# A minibinder against the helix and loop edge of a NifB/NifX protein

The target was a NifB/NifX family molybdenum-iron cluster-binding protein from Methanofollis, or possibly one domain of it. The site comprised a helix near its C-terminus, the neighbouring strands and the loops around them. The binder was a helical protein of 87 residues.

Target sequence: MSLIVCITADGPDSGAQVQPRFGRAPYFVFADTEKGTFEAVKNPFADAQGGVGPRAVQTVLDHGATALVTGQVGGNAASAIQASGIRACAFKGQGTVSAALAAFLAGELPSLL

Starting binder: DLEAFKRAVENMSPEEKERAMELMMRILRRLRRRLERRGRRDAVREVDEALRIMERLQDRVRNREGAKRALYAIYFVFLIELRKILR

Co-folded model of the target and the binder:
């Protein structure tokens, strides 16, 4: 079974900075950790008036991710993540998508929830 | 393919893990020199980021502190960089 990890980011590539705010991140980067590939999806709800957290969780699920790397989530997003079974991990500080993915694979990121 | 690498790592000794890591870093350093000579500044910056990530993890491989997972992460970063550079 392939493990797909979603990383919230300011841009579409592996050199982009991690965006710590989950629901309004401009991009969701989906890394396939079996193939060693990734795909970026622009967040369609980044500028929405409300409900961004649960909508972002649905986007993550729709792309097959079972793990999420981000800095923080709001309460409604947290509830949706817990209901979905997504493993959410915290990336603190500044760093690239590549650095966050490496830290996730190396087992260095704490649980976010 | 990362999954095939994960299976190979299960059978590696600690010394083999270190050698695999050192080989990947050596390949990237050699590639960095070639890119620098050709004026590929954006590619050099990308390789430097990959090397920085690997250098942060190398002590875990050498000290046998979650060496398997550290090596997985190192290999993933290595693959991403090779694919970006080789087009």
């Amino acid at each position: 079974m392939s493990l797909i990890v979603c990383i919230t980011a300011d841009g579409p590539d592996s050199g982009a900075q991690v965006q710590p705010r989950f629901g309004r991140a401009p991009y969701f980067v989906f890394a396939d950790t079996e193939k060693g590939t990734f795909e970026a999806v622009k967040n369609p709800f980044a500028d929405a008036q409300g409900g961004v957290g649960p909508r972002a969780v649905q986007t993550v699920l729709d792309h097959g991710a079972t793990a999420l790397v981000t800095g923080q989530v709001g309460g409604n997003a947290a509830s949706a993540i817990q209901a979905s079974g997504i493993r959410a991990c915290a990336f603190k500080g500044q760093g690239t998508v590549s650095a966050a993915l490496a830290a996730f694979l190396a087992g260095e990121l704490p649980s976010l929830l | 393919d990362l999954e095939a690498f994960k299976r190979a790592v299960e059978n590696m000794s600690p010394e083999e893990k270190e050698r695999a890591m050192e080989l990947m870093m050596r390949i990237l350093r050699r590639l960095r020199r070639r890119l620098e000579r050709r004026g590929r500044r954006d590619a050099v910056r990308e390789v430097d980021e990959a090397l920085r990530i690997m250098e942060r993890l190398q002590d875990r491989v050498r000290n046998r502190e979650g060496a398997k997972r550290a090596l997985y992460a190192i290999y993933f970063v290595f693959l991403i960089e090779l694919r970006k550079i080789l087009r």

All structures and binding effects described here were predicted by computation, and none is an experimental finding.

At the start, the binder's N-terminus lay against target T33 and E34. Its third helix ran past target T96, S98, A99 and E108, and its fourth covered target A102, L105 and A106. Each mutant was made from the running best, initially this design.

## The two ends of the site

R60Y on the binder sent predicted binding sharply down from the running best. The arginine had formed a salt bridge with target E108 and a hydrogen bond to the backbone of target A106. The mutant had no reliable docked position, perhaps because a rigid, neutral ring could not replace a flexible cation beside that carboxylate.

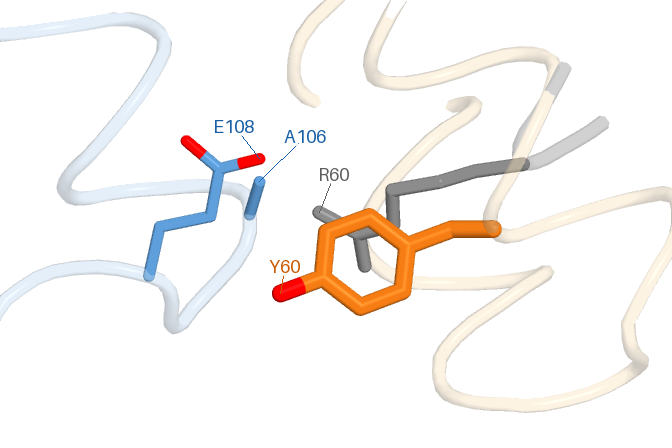
R60Y beside target A106 and E108, with the old side chain gray, the new one orange and target residues blue. Here and below, any dashes link polar atoms that lie close in one sampled model; the text follows the consensus of the predictions, so the two can differ.

L2P was expected to strengthen the complex. Leucine had touched target T33 and E34 and shared a backbone hydrogen bond with the latter; proline, which has no amide hydrogen, rested on target E34 and K35. Binder E3 also lost its backbone bond, but binder Y72 gained one to target T33 and packed against target L105. The gain may have come from this resettling, and the mutant became the running best.

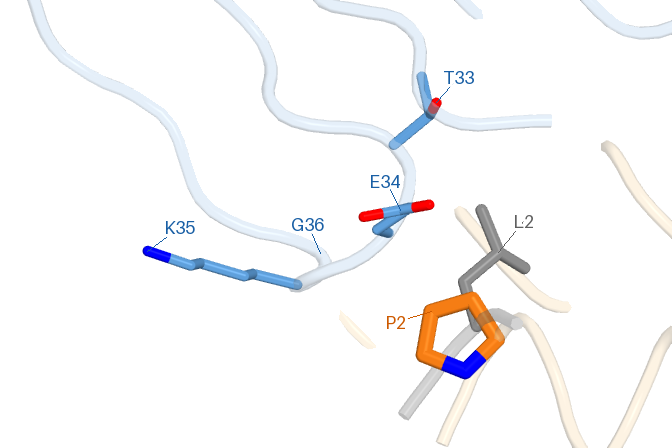
L2P beside target T33, E34 and K35.

## The face around target L105

With I53L, R69F and A73E together, binding was expected to fall far below the running best. Binder I53 had lain on target S98 and A99, binder R69 had hydrogen-bonded to the backbone of target F104 and L105, and binder A73 had fitted against target A102, L105 and A106. No dependable complex emerged. Burying a glutamate in the alanine's place was a plausible cause, though the changes were not separated.

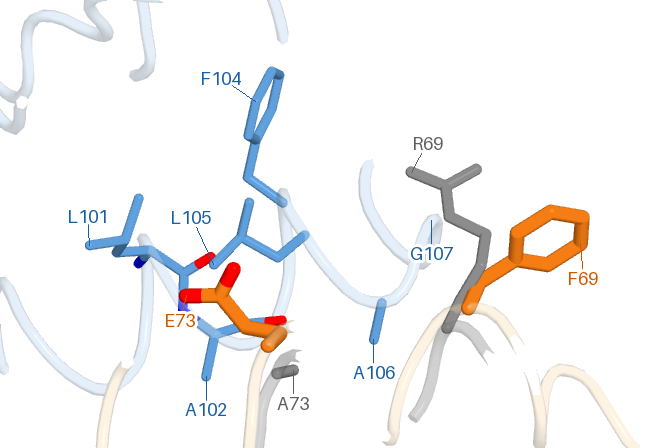
R69F and A73E laid onto the earlier design's pose, near target A102, L105 and A106.

The combination of P2L, R69N and F76L was likely to be highly detrimental to binding. Leucine 2 regained its backbone bond to target E34, while asparagine 69 made none of the arginine's hydrogen bonds. Leucine 76 kept target T33, L101 and L105 but no longer reached target G36. Binder Y72 and R83 each lost a backbone hydrogen bond too, so the damage could not be assigned to one change.

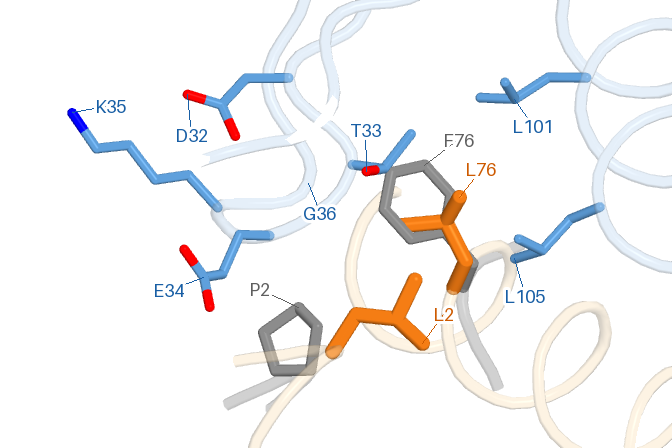
F76L and P2L near target T33, E34, G36, L101 and L105.

The A73L mutant was predicted to engage the target far less strongly than the running best, and it found no convincing binding position. Alanine's methyl group had sat against target A102, L105 and A106. Leucine was chemically suited to that nonpolar patch, so its bulk was the probable obstacle.

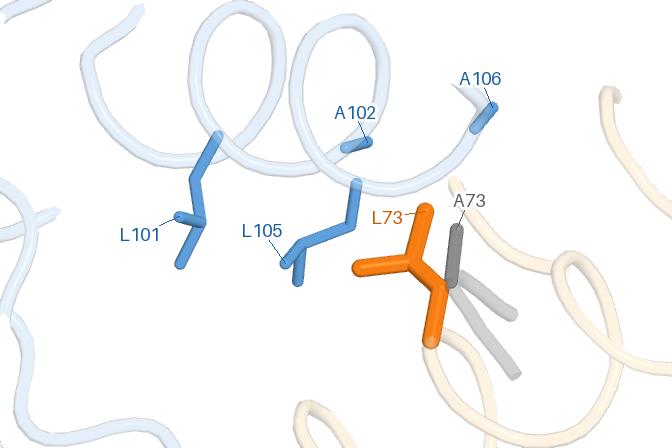
A73L against target A102, L105 and A106.

R69E left predicted binding about level with the running best and was not kept. Glutamate still touched target A106 but gave up the hydrogen bonds to the backbone of target F104 and L105. Tolerance of a charge reversal suggested that those bonds contributed little overall.

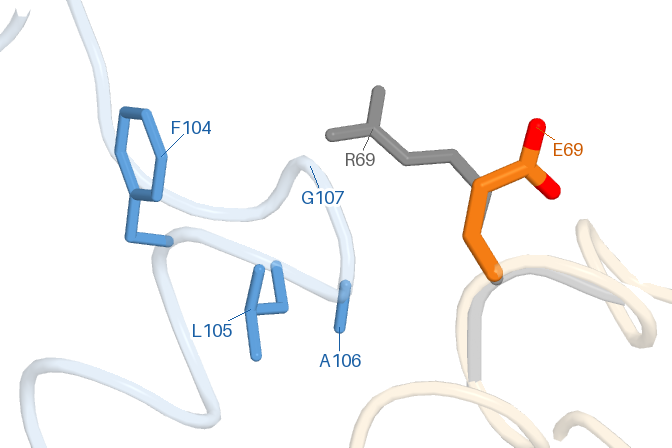
R69E near target F104, L105 and A106.

## Polar contacts at target T96 and E34

E49D was expected to weaken the complex. Glutamate had packed against target T96 and hydrogen-bonded to it, whereas aspartate held no lasting contact. With the same charge but one methylene fewer, it apparently fell short.

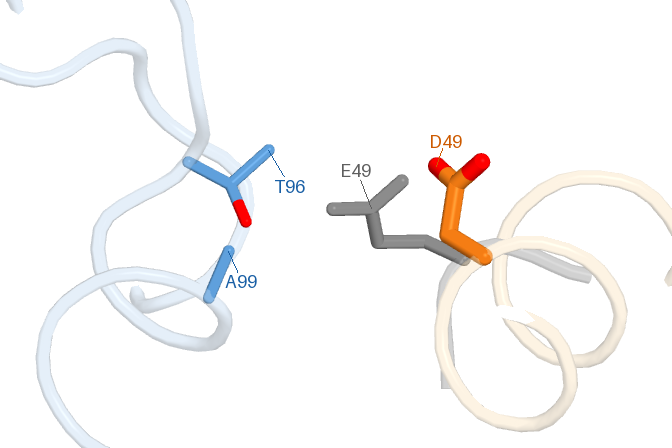
E49D near target T96 and A99.

With E3R, binding was expected to rise above the running best. The binder's glutamate had placed a negative charge close to target E34, and arginine turned that likely repulsion into a salt bridge. The change was carried forward.

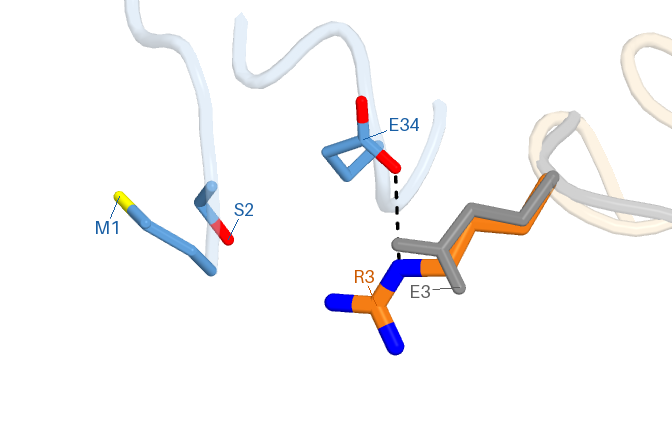
E3R near target E34, M1 and S2.

P2L, R3E and F76L together were likely to be very damaging to binding. Leucine 2 bonded to the backbone of target E34, but the like-charge pairing with that residue returned, and leucine 76 lost the phenylalanine's contacts with target G36 and F38. Binder Y72 and R83 again lost hydrogen bonds. Both mutants containing F76L thus fared badly, although both also contained P2L and a third change.

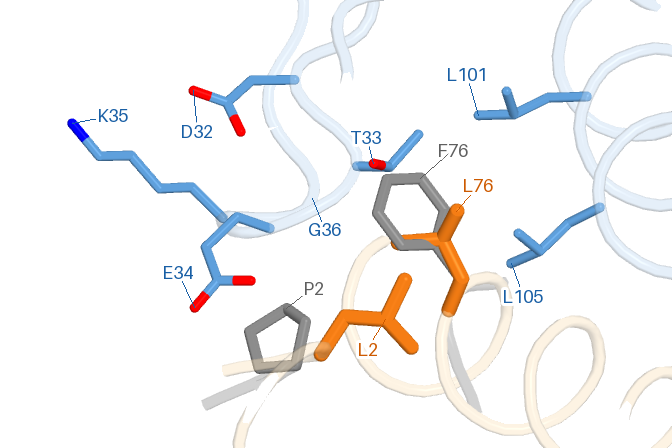
F76L and P2L beside target T33, E34, G36, L101 and L105.

The R3M mutant was modelled as engaging the target about as strongly as the running best, which kept its arginine. Methionine touched target E34 without a salt bridge. The earlier gain at this position therefore probably owed more to removing a negative charge than to adding a positive one.

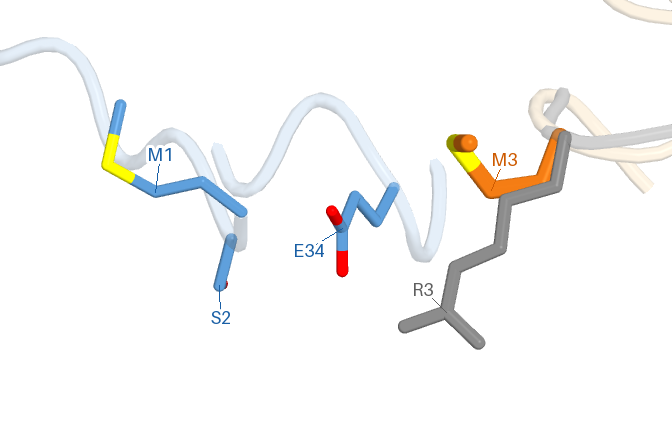
R3M near target E34, M1 and S2.

D1M, R69K and I80T jointly moved predicted binding up, and all three entered the running best. The binder's aspartate had only grazed target E34, whereas methionine made a backbone hydrogen bond with it. Lysine 69 kept contact with target A106, shedding both the arginine's backbone bonds and its proximity to the like-charged target R87. Threonine 80 added target G36 to the existing contact with target F38. Charge relief at either of the first two positions may have helped, but no change was tested alone.

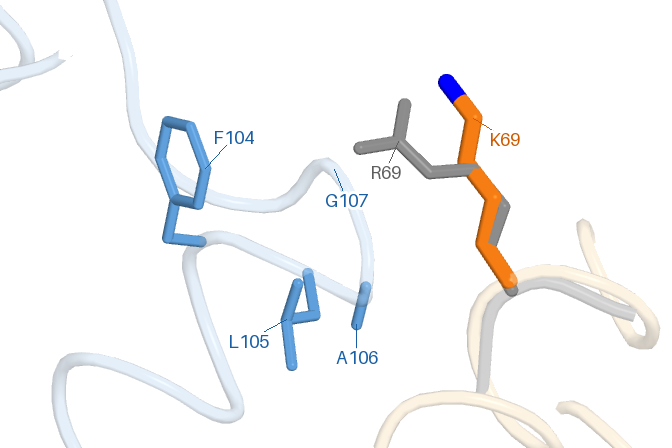
R69K near target F104, L105 and A106.

## The periphery and the fourth helix

R87Q, at the binder's C-terminus, was expected to leave the complex essentially unchanged and was not adopted. Neither side chain held a steady contact with the target, consistent with a position outside the interface.

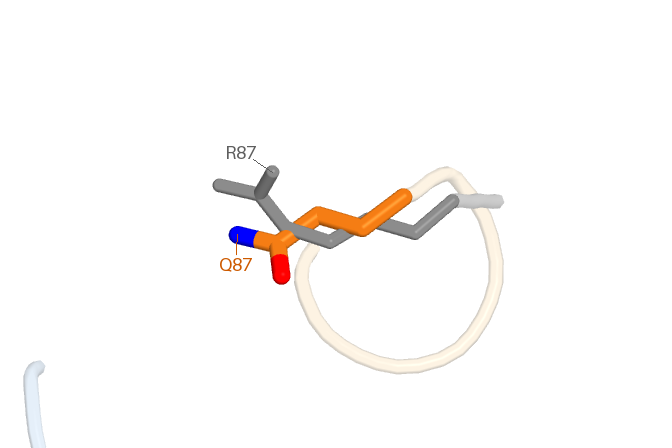
R87Q, with no target residue near enough to be drawn.

With R52E, binding was expected to decrease relative to the running best. Neither residue made a lasting target contact, yet binder E49 lost its hold on target T96 and binder R56 lost its salt bridge to target E108. Both lay about one helical turn away, so the new acid may have repelled the former and diverted the latter.

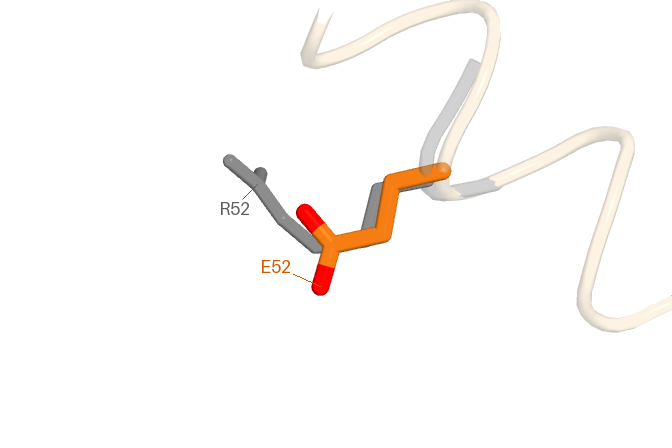
R52E, with no target residue close enough to appear.

P2L, N11G and E81T together were likely to be neutral for binding, and the running best stood. Binder positions 11 and 81 stayed clear of the target. Leucine 2 traded proline's packing for contact with target T33, and the first three binder residues each gained a backbone hydrogen bond to target E34. Proline was apparently dispensable in this setting.

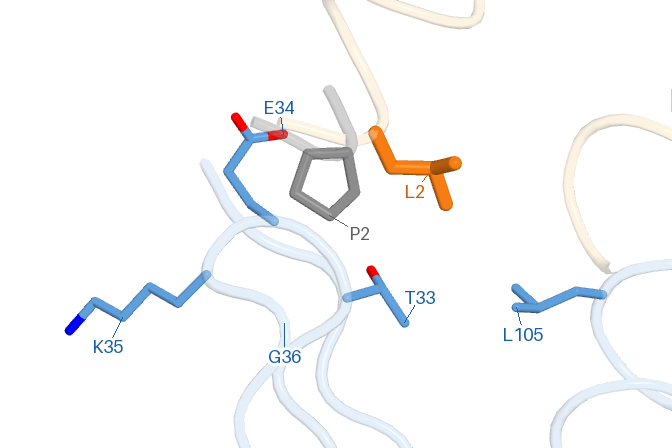
P2L near target T33, E34 and K35.

The A73D mutant was predicted to bind far more weakly than the running best, with no credible docked arrangement. Aspartate would have put a carboxylate where the methyl group met target A102, L105 and A106, probably at a cost in both space and lost hydration.

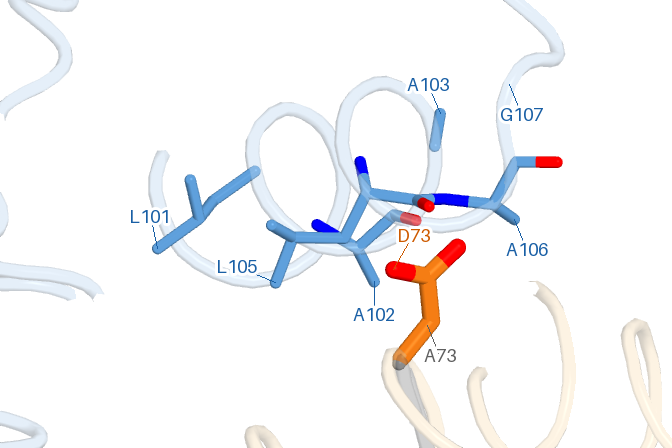
A73D laid onto the earlier design's pose, against target A102, L105 and A106.

I27T, L79R and R83K together brought predicted binding down. Binder position 27 remained away from the target, while arginine 79 made new hydrogen bonds to the backbone of target E34 and K35. Lysine 83 bonded to the backbone of target K35 alone, where arginine had also reached target G36, and binder P2 lost contact with target K35. The added bonds evidently did not compensate.

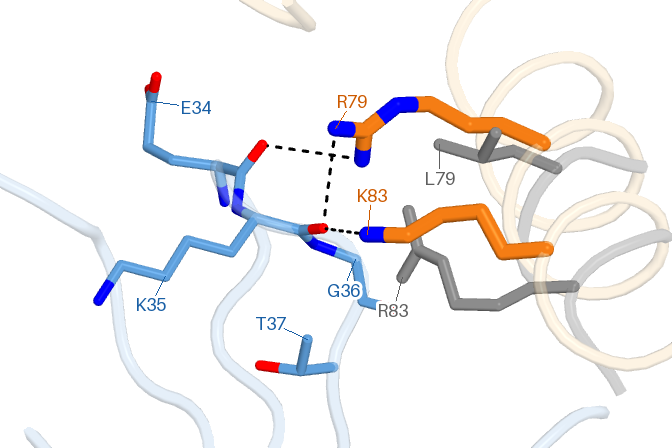
R83K and L79R near target E34, K35 and G36.

P2L, S13T and R83K in combination were expected to weaken the complex. Leucine 2 shifted onto target T33, binder position 13 made no steady contact, and lysine 83 again missed target G36. Since P2L had been tolerated in another mutant of this running best, R83K was the likelier culprit: lysine's single amine spans adjacent carbonyls less readily than a guanidinium group.

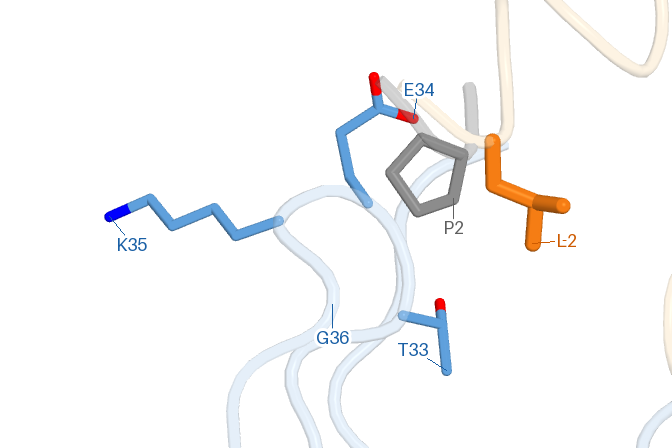
P2L beside target T33, E34 and K35.

With Y72A, binding was expected to drop below the running best. Tyrosine had packed on target L105 and hydrogen-bonded to the backbone of target T33, and alanine did neither. Binder P2 also lost contact with target E34 and K35, suggesting that the ring helped seat the N-terminus.

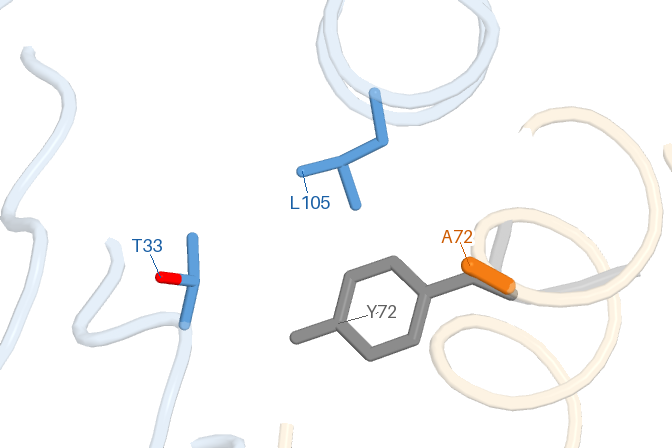
Y72A near target T33 and L105.

## The interface as a whole

The best design overall carried D1M, L2P, E3R, R69K and I80T. Its interface was modelled with confidence, and it was predicted to bind far better than the starting design.

Final binder: MPRAFKRAVENMSPEEKERAMELMMRILRRLRRRLERRGRRDAVREVDEALRIMERLQDRVRNREGAKKALYAIYFVFLTELRKILR

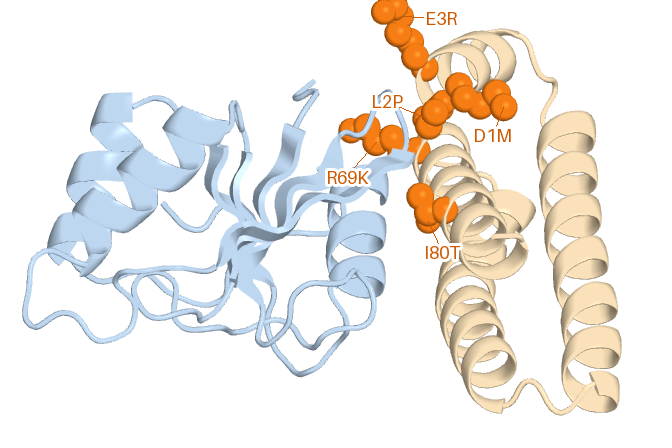
The final complex, with the target pale blue, the binder pale orange and side chains that differ from the start as orange spheres.

The predictions favored a close nonpolar fit around target L105. Binder position 73 needed a small side chain, since leucine and aspartate each did much worse than alanine. Tyrosine was preferred to alanine at binder position 72, and phenylalanine appeared preferable to leucine at 76, although that was never tested alone.

Around this centre, the predictions favored long polar side chains on the binder: R60 and R56 toward target E108, E49 toward target T96 and, less certainly, R83 toward the backbone of target K35 and G36. Binder positions 69 and 87 were tolerant. Beyond crowding position 73, the things to avoid were an aromatic replacement for R60, a shorter acid at 49, and negative charge at binder position 52 or at position 3, next to target E34.